Biochemist: How does this 85-residue minibinder sit on its target, a STAS/SEC14 domain-containing protein from Sandaracinus amylolyticus?

Starting design: SYRDLYFFAPYLDGPIPVSPGIPPEQRRLAEEFLALARETLARLRAVEAQSSGEDLAERSRRVEARSDGRFRELDRRMLRVEAAQ

Target: MASIRFDDSQFPLVVTEWPDGEITDAELEQWIAKCTAGWPRGRQITLHLGMRATGLTSLQRKRMSEFAKTNERMLAKVIVATAIVADSPVVRGIITAINWLAPPPYAQRVFARRGEAETWLREQLAADRAA

Co-folded model of the target and the binder:
Amino acid sequence: MASIRFDDSQFPLVVTEWPDGEITDAELEQWIAKCTAGWPRGRQITLHLGMRATGLTSLQRKRMSEFAKTNERMLAKVIVATAIVADSPVVRGIITAINWLAPPPYAQRVFARRGEAETWLREQLAADRAA
Amino acid sequence: SYRDLYFFAPYLDGPIPVSPGIPPEQRRLAEEFLALARETLARLRAVEAQSSGEDLAERSRRVEARSDGRFRELDRRMLRVEAAQ
């Protein structure tokens, strides 16, 4: 049975691995709670894996939008950068387009490979610490 | 995979918010990509409505093949814009 995997064992790197297929509303709320519980630990870089096959329902997308809006100030304060790994050019392009049209309050980029994403995230974190 | 278009249909079928102040080149390119995605999804849906079995698979592959070069070109242009940032 697939579920969202949340891994903060390498903080300040916080990793979410999205399952292939549907996500329950309860599972989404649990993930949101884990994210917010970790914000007091301070500035962090976040990595999202498995985005090629994950789809949110209309209601779940609305919930994510509300979460982002309600917490915009805290996200801007805590999140240094977010990287999304998607090996599909279609997925990468759609996510990039949406984020260019409605950018989040932190740096965000999409990558084909995890290694590239982690390298970029570490650069963002180093730049943040030097400022 | 073009199967991913169906997962994004709720985003593609509705309005996508546009923030003020987006660089015009980025806005045009983003809108072009989403227009291609919408067009491709509409063609795939039309094939599904008219076909089944092996005919469905063959016609779907032709739609995907026609869009593939444009998706790759737009993806490459988007990556170039990000690298220039």
């Amino acid at each position: 049975m697939a579920s969202i995997r949340f891994d903060d064992s390498q903080f300040p790197l916080v990793v979410t691995e999205w399952p292939d297929g549907e996500i329950t509303d309860a599972e989404l709320e649990q993930w949101i709670a884990k994210c917010t519980a970790g914000w007091p630990r301070g500035r962090q870089i976040t990595l999202h894996l498995g985005m090629r096959a994950t789809g949110l329902t209309s209601l779940q997308r609305k919930r994510m939008s509300e979460f982002a809006k309600t917490n915009e100030r805290m996200l801007a304060k805590v999140i240094v950068a977010t990287a999304i790994v998607a090996d599909s050019p279609v997925v990468r392009g759609i996510i990039t387009a949406i984020n260019w049209l409605a950018p989040p309050p932190y740096a965000q980029r999409v990558f084909a490979r995890r290694g590239e994403a982690e390298t970029w995230l570490r650069e963002q974190l180093a730049a943040d610490r030097a400022a | 995979s073009y199967r991913d278009l169906y997962f994004f249909a709720p985003y593609l079928d509705g309005p996508i918010p546009v923030s003020p102040g987006i660089p015009p080149e980025q806005r045009r390119l983003a809108e072009e990509f989403l227009a291609l995605a919408r067009e491709t999804l509409a063609r795939l849906r039309a094939v599904e409505a008219q076909s089944s079995g092996e005919d469905l698979a063959e016609r779907s592959r032709r739609v995907e093949a026609r869009s593939d070069g444009r998706f790759r070109e737009l993806d490459r242009r988007m990556l170039r814009v990000e690298a220039a940032q």

Structural biologist: Three binder helices and a loop gather around a largely hydrophobic target helix running from Pro89 to Leu101. The structures and effects we discuss are a structural model's predictions, plausible but untested by experiment.

Biochemist: Each round alters the best design so far, the parent sequence. What does Phe33 to His do?

Structural biologist: In binder helix 2, Phe33 lies against target Val90, Gly93 and Ile94. The substitution is expected to hurt, so the parent sequence stands. Histidine trades target Val90 for Ala97, and its polar ring probably suits this greasy surface less well.

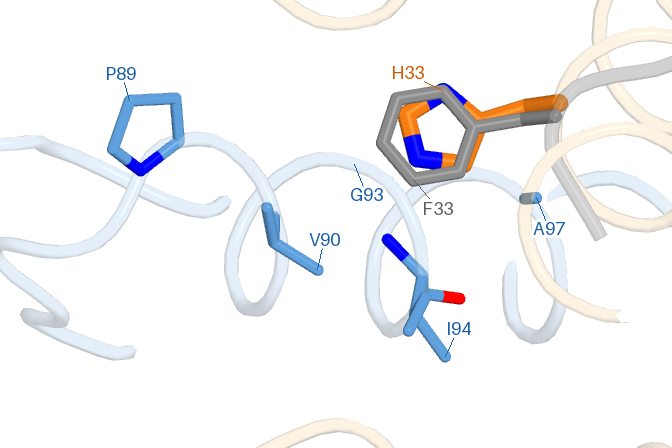
Phe33 to His, with the old side chain gray, the new one orange, and target residues including Val90, Gly93, Ile94 and Ala97 blue. Only one of the repeated predictions is pictured each time, with dashes for its possible hydrogen bonds; the discussion ignores those that don't recur across predictions.

Biochemist: What about Tyr11 to Ile, Val18 to Thr and Glu82 to Asp together?

Structural biologist: Tyr11 in helix 1 has no steady partner, Val18 in the loop touches target Leu101, and Glu82 in helix 3 touches target Trp100. The predicted effect is positive, and all three carry forward. Ile11 reaches target Ile98, Thr18 keeps its predecessor's contact, and Asp82 adds a hydrogen bond to the tryptophan. The added hydrophobic contact may help, but this round cannot apportion credit.

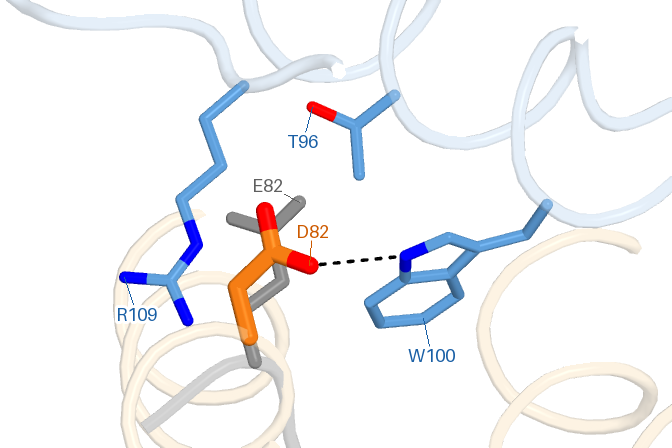
Glu82 to Asp, beside target Thr96, Trp100 and Arg109.

Biochemist: And combining Phe7 to His, Pro10 to Glu and Met78 to His?

Structural biologist: In helix 1, Phe7 meets target Thr54 and Gly55, and Pro10 meets target Arg61. Met78 in helix 3 covers target Thr96, Ala97 and Trp100. The combination is predicted to be harmful and is dropped. His7 shifts toward target Ala53 and Glu10 hydrogen-bonds to target Ser58, while His78 loses target Ala97 and binder Asp82 leaves the tryptophan. Poorer hydrophobic packing may be responsible, though no single substitution can be blamed.

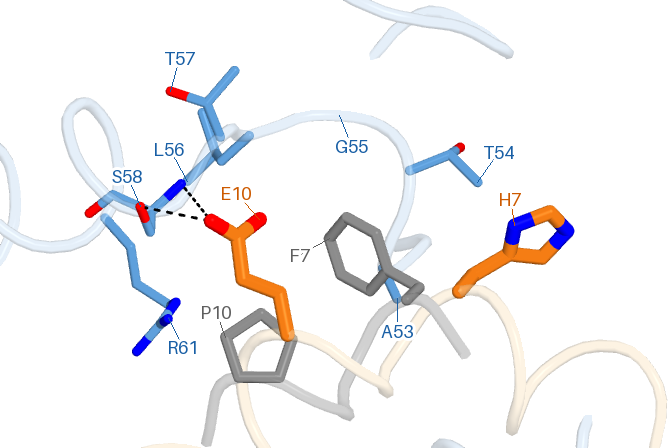
Phe7 to His and Pro10 to Glu, near target Ala53, Thr54, Ser58 and Arg61.

Biochemist: How does Ala37 to Phe fare?

Structural biologist: This helix 2 alanine rests on target Ile94. The predicted effect is negative, so alanine stays. Phenylalanine also reaches target Val90, but the binder shifts and its Asp4 loses target Ser88 and Val91. The ring is probably too bulky here.

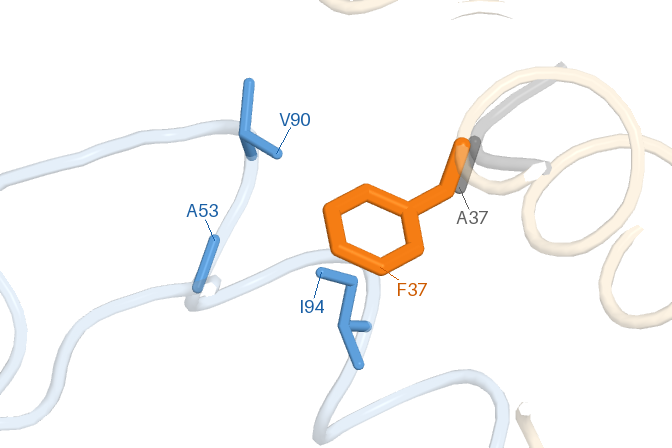
Ala37 to Phe near target Ala53, Val90 and Ile94, with the old binder overlaid on the new pose.

Biochemist: What happens with the reversal, Asp82 to Glu?

Structural biologist: Asp82 touches and hydrogen-bonds to target Trp100. Reverting is predicted to be harmless but no improvement, so aspartate remains. Glutamate contacts target Trp100 and Arg109 without that bond. This suggests the earlier gain comes from binder Ile11, Thr18 or both.

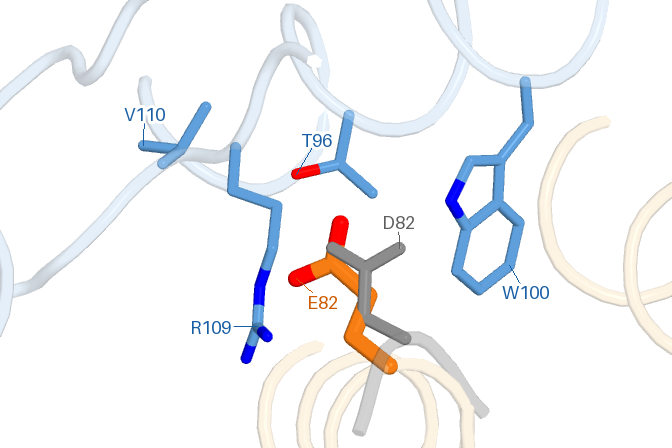
Asp82 to Glu, beside target Trp100 and Arg109.

Biochemist: And Asp82 to Gln?

Structural biologist: Starting from the same tryptophan contact, the predicted effect is neutral, and the parent sequence is unchanged. Glutamine instead makes backbone-mediated hydrogen bonds with target Arg109 and Val110. Several polar arrangements seem about equally acceptable here.

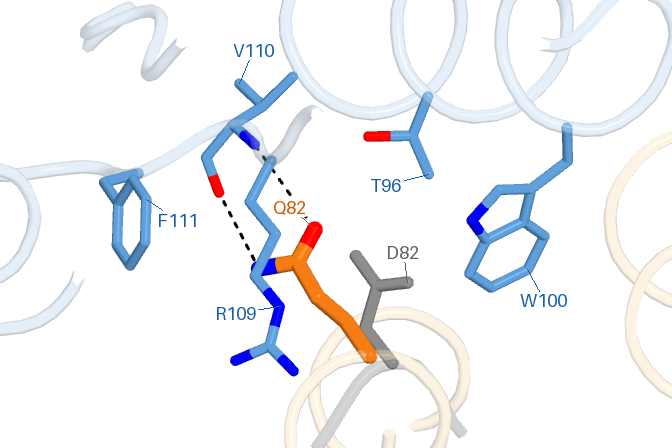
Asp82 to Gln, with target Trp100, Arg109 and Val110.

Biochemist: What does Leu12 to Met do?

Structural biologist: Leu12 in helix 1 only grazes target Ile94. Methionine is expected to hurt and is not kept. It grazes the same residue, while binder Asp4 loses its hydrogen bond to target Ser88 and binder Asp82 gains a salt bridge to target Arg109. The local contacts don't explain the result.

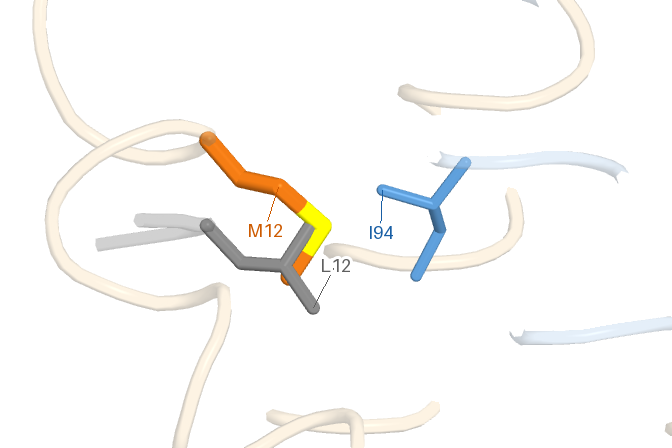
Leu12 to Met, near target Ile94.

Biochemist: How about Ala37 to Tyr?

Structural biologist: Alanine's methyl group sits against target Ile94. Tyrosine is predicted to be harmful and is discarded. It keeps that contact, and others appear, including binder Leu12 against target Ile98. Since both aromatic replacements do worse, this position probably prefers a small side chain.

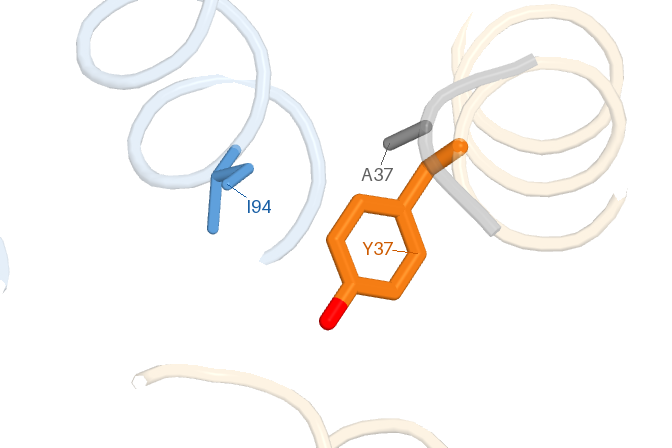
Ala37 to Tyr, beside target Ile94.

Biochemist: In the loop, what comes of Ser19 to Asn?

Structural biologist: Ser19 shares a backbone-to-backbone hydrogen bond with target Leu101. Little change is expected, and serine stays. Asparagine bonds to the backbone of target Trp100 and leans on Leu101, apparently exchanging one adequate attachment for another.

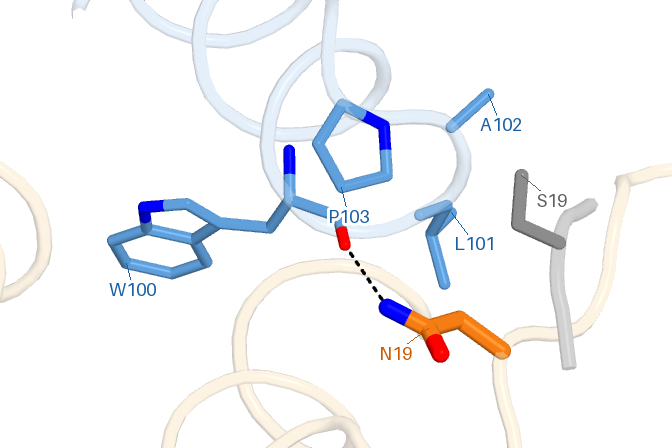
Ser19 to Asn, with target Trp100, Leu101, Ala102 and Pro103.

Biochemist: And Leu79 to Gln?

Structural biologist: Leu79 in helix 3 just brushes target Val110. The substitution is expected to help and joins the parent sequence. Glutamine lightly touches target Arg92, Thr96, Arg109 and Val110, while binder Asp75 and Asp82 gain packing against target Arg92 and Arg109, respectively. An amide plausibly suits this charged rim better than leucine does.

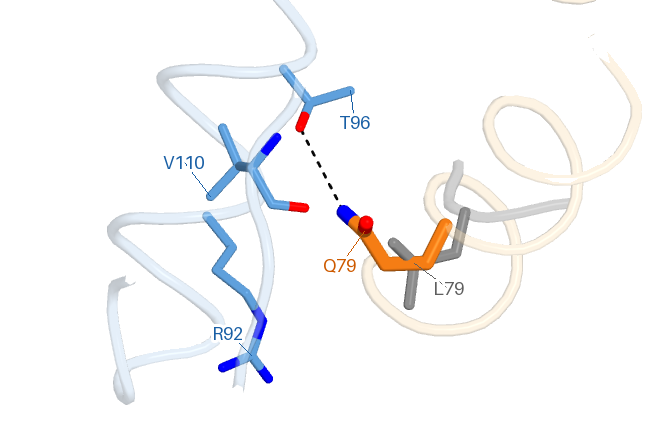
Leu79 to Gln, near target Arg92, Thr96 and Val110.

Biochemist: What about Arg3 to Val, Arg27 to His and Phe71 to Arg in one round?

Structural biologist: Arg3 in helix 1 skims target Ala53, Arg27 in helix 2 skims target Leu101, and Phe71 in helix 3 presses against target Val90. The predicted effect is strongly negative, and none is retained. The binder cannot be placed reliably, so its new contacts are unknown. Putting a charge against that valine is a possible cause, but the other substitutions may contribute.

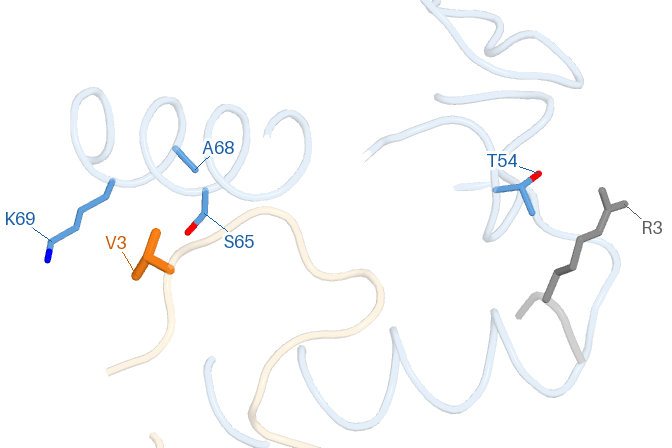
Arg3 to Val near target Thr54, Ser65, Ala68 and Lys69, with the variant overlaid on the earlier design's pose.

Biochemist: How does Gln26 to Lys fare?

Structural biologist: Gln26 in helix 2 lies against target Trp100. Lysine is predicted to be helpful and carries forward. The contact is unchanged, so the reason is uncertain, but a long, flexible chain ending in a positive charge can pair well with an electron-rich indole ring.

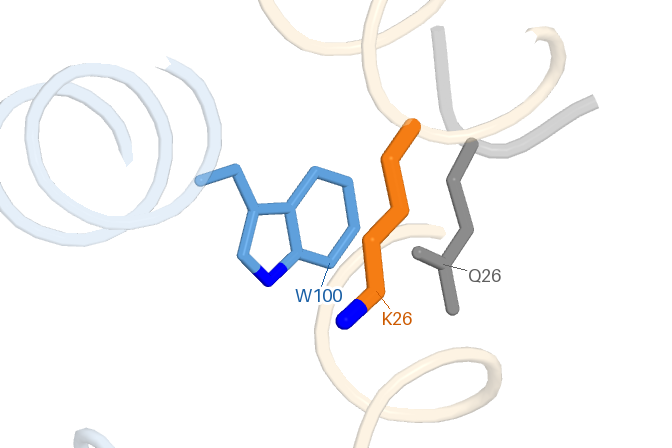
Gln26 to Lys, beside target Trp100.

Biochemist: And Asp4 to Pro?

Structural biologist: Near the start of helix 1, Asp4 hydrogen-bonds to target Ser88 and touches Val91. Here the predicted effect is positive, and proline enters the parent sequence. It gives up the bond and nestles against target Ala53, Thr54 and Val91, although binder Phe8 loses that valine. Proline is often comfortable in a helix's first turn, and its nonpolar ring may fit this patch better than a carboxylate.

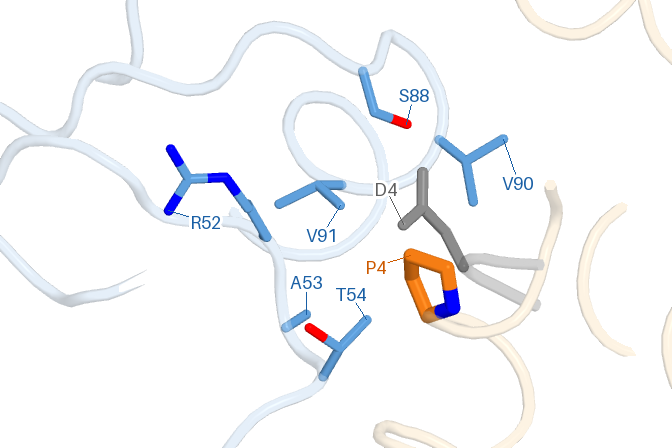
Asp4 to Pro, with target Ala53, Thr54, Ser88 and Val91.

Biochemist: What does Phe33 to Ile do?

Structural biologist: The ring still spans target Val90, Gly93 and Ile94. Replacing it is predicted to be harmful, so it remains. Isoleucine reaches only the glycine. Taken with the histidine result, this suggests the site needs both a nonpolar surface and a broad ring, which can lie where glycine leaves room.

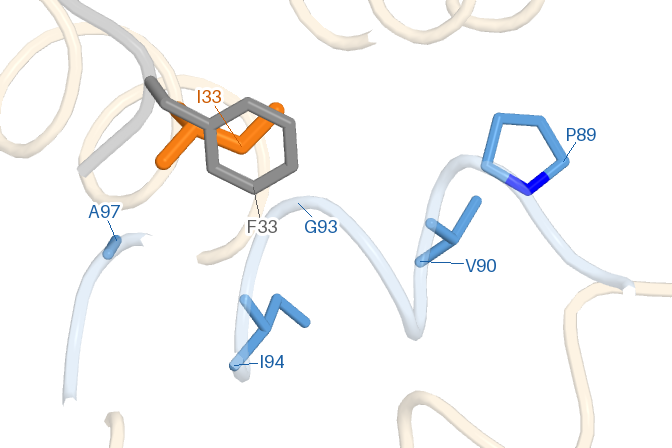
Phe33 to Ile, near target Val90, Gly93 and Ile94.

Biochemist: What happens with Lys26 to Ile?

Structural biologist: Lys26 rests against target Trp100. This substitution is expected to hurt badly, and lysine stays. Isoleucine still touches the tryptophan, but binder Ile22 loses target Leu101. A short, branched chain may lack the reach and polar tip that glutamine and lysine share, though the contacts hardly explain so large an effect.

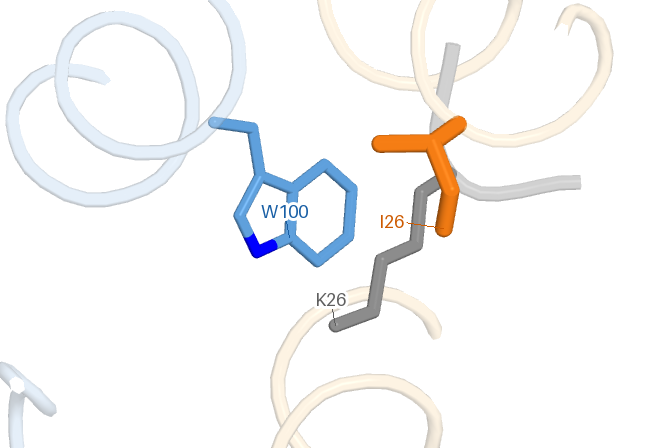
Lys26 to Ile, beside target Trp100.

Biochemist: And Leu34 to Ile?

Structural biologist: Leu34 in helix 2 meets target Ala97. The swap is predicted to be harmless, without any gain, so leucine is retained. Isoleucine touches the same alanine, suggesting that either shape serves.

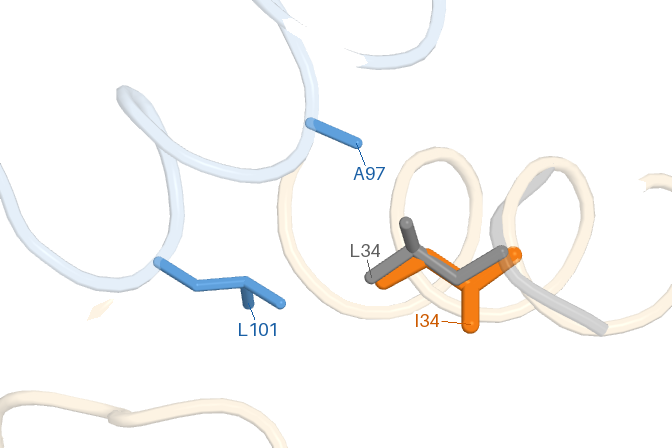
Leu34 to Ile, with target Ala97 and Leu101.

Biochemist: What about Ile22 to Val, Leu34 to Met and Asp82 to Ile together?

Structural biologist: Ile22 in the loop touches target Leu101, Leu34 touches target Ala97, and Asp82 contacts target Trp100 and Arg109. The set is predicted to be very harmful and is rejected. Those partners persist, and Val22 adds the tryptophan, but Ile82 cannot keep aspartate's hydrogen bond, and binder Asp75 loses packing against target Arg92. Removing polarity at the rim may matter, but the individual effects cannot be separated.

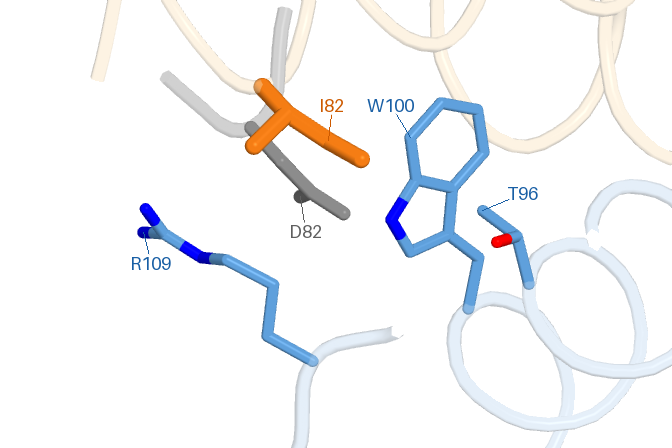
Asp82 to Ile, near target Thr96, Trp100 and Arg109.

Biochemist: Which design comes out best overall?

Structural biologist: The one carrying Asp4 to Pro, Tyr11 to Ile, Val18 to Thr, Gln26 to Lys, Leu79 to Gln and Glu82 to Asp. It is predicted to be far better than the start, with a confidently modelled interface.

Its sequence is: SYRPLYFFAPILDGPIPTSPGIPPEKRRLAEEFLALARETLARLRAVEAQSSGEDLAERSRRVEARSDGRFRELDRRMQRVDAAQ

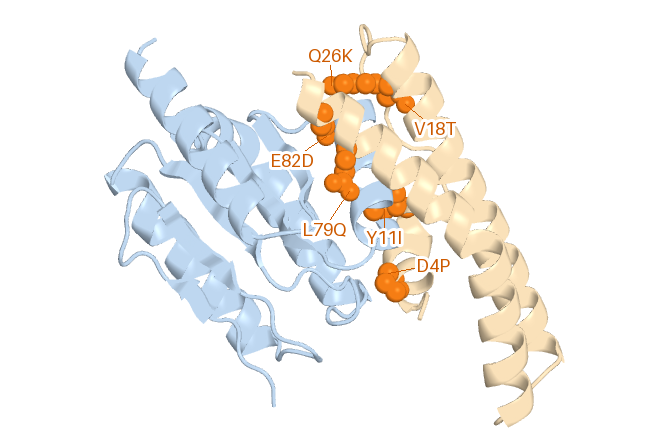
The whole final complex, with the target pale blue, the binder pale orange, and side chains that differ from the start as orange spheres.

Biochemist: So what does this target want from a binder?

Structural biologist: The predictions favor hydrophobic cover along its helix. Binder Phe33 spans target Val90, Gly93 and Ile94, supported by binder Leu5, Phe8 and Phe71. Binder Ile11 meets target Ile98, while binder Met78 and either leucine or isoleucine at 34 cover target Ala97. Proline at binder position 4 suits the patch around target Ala53 and Val91, and the binder's loop holds target Leu101.

At the rim, they favor polar binder residues: lysine at 26 against target Trp100, glutamine at 79, and aspartate, glutamate or glutamine at 82, alongside binder Asp75's salt bridge to target Arg92.

They disfavor aromatic bulk at binder position 37, histidine or isoleucine at 33, isoleucine at 26 and methionine at 12. Polar replacements for binder Phe7, Phe71 and Met78 also look risky, though that evidence comes only from combined substitutions.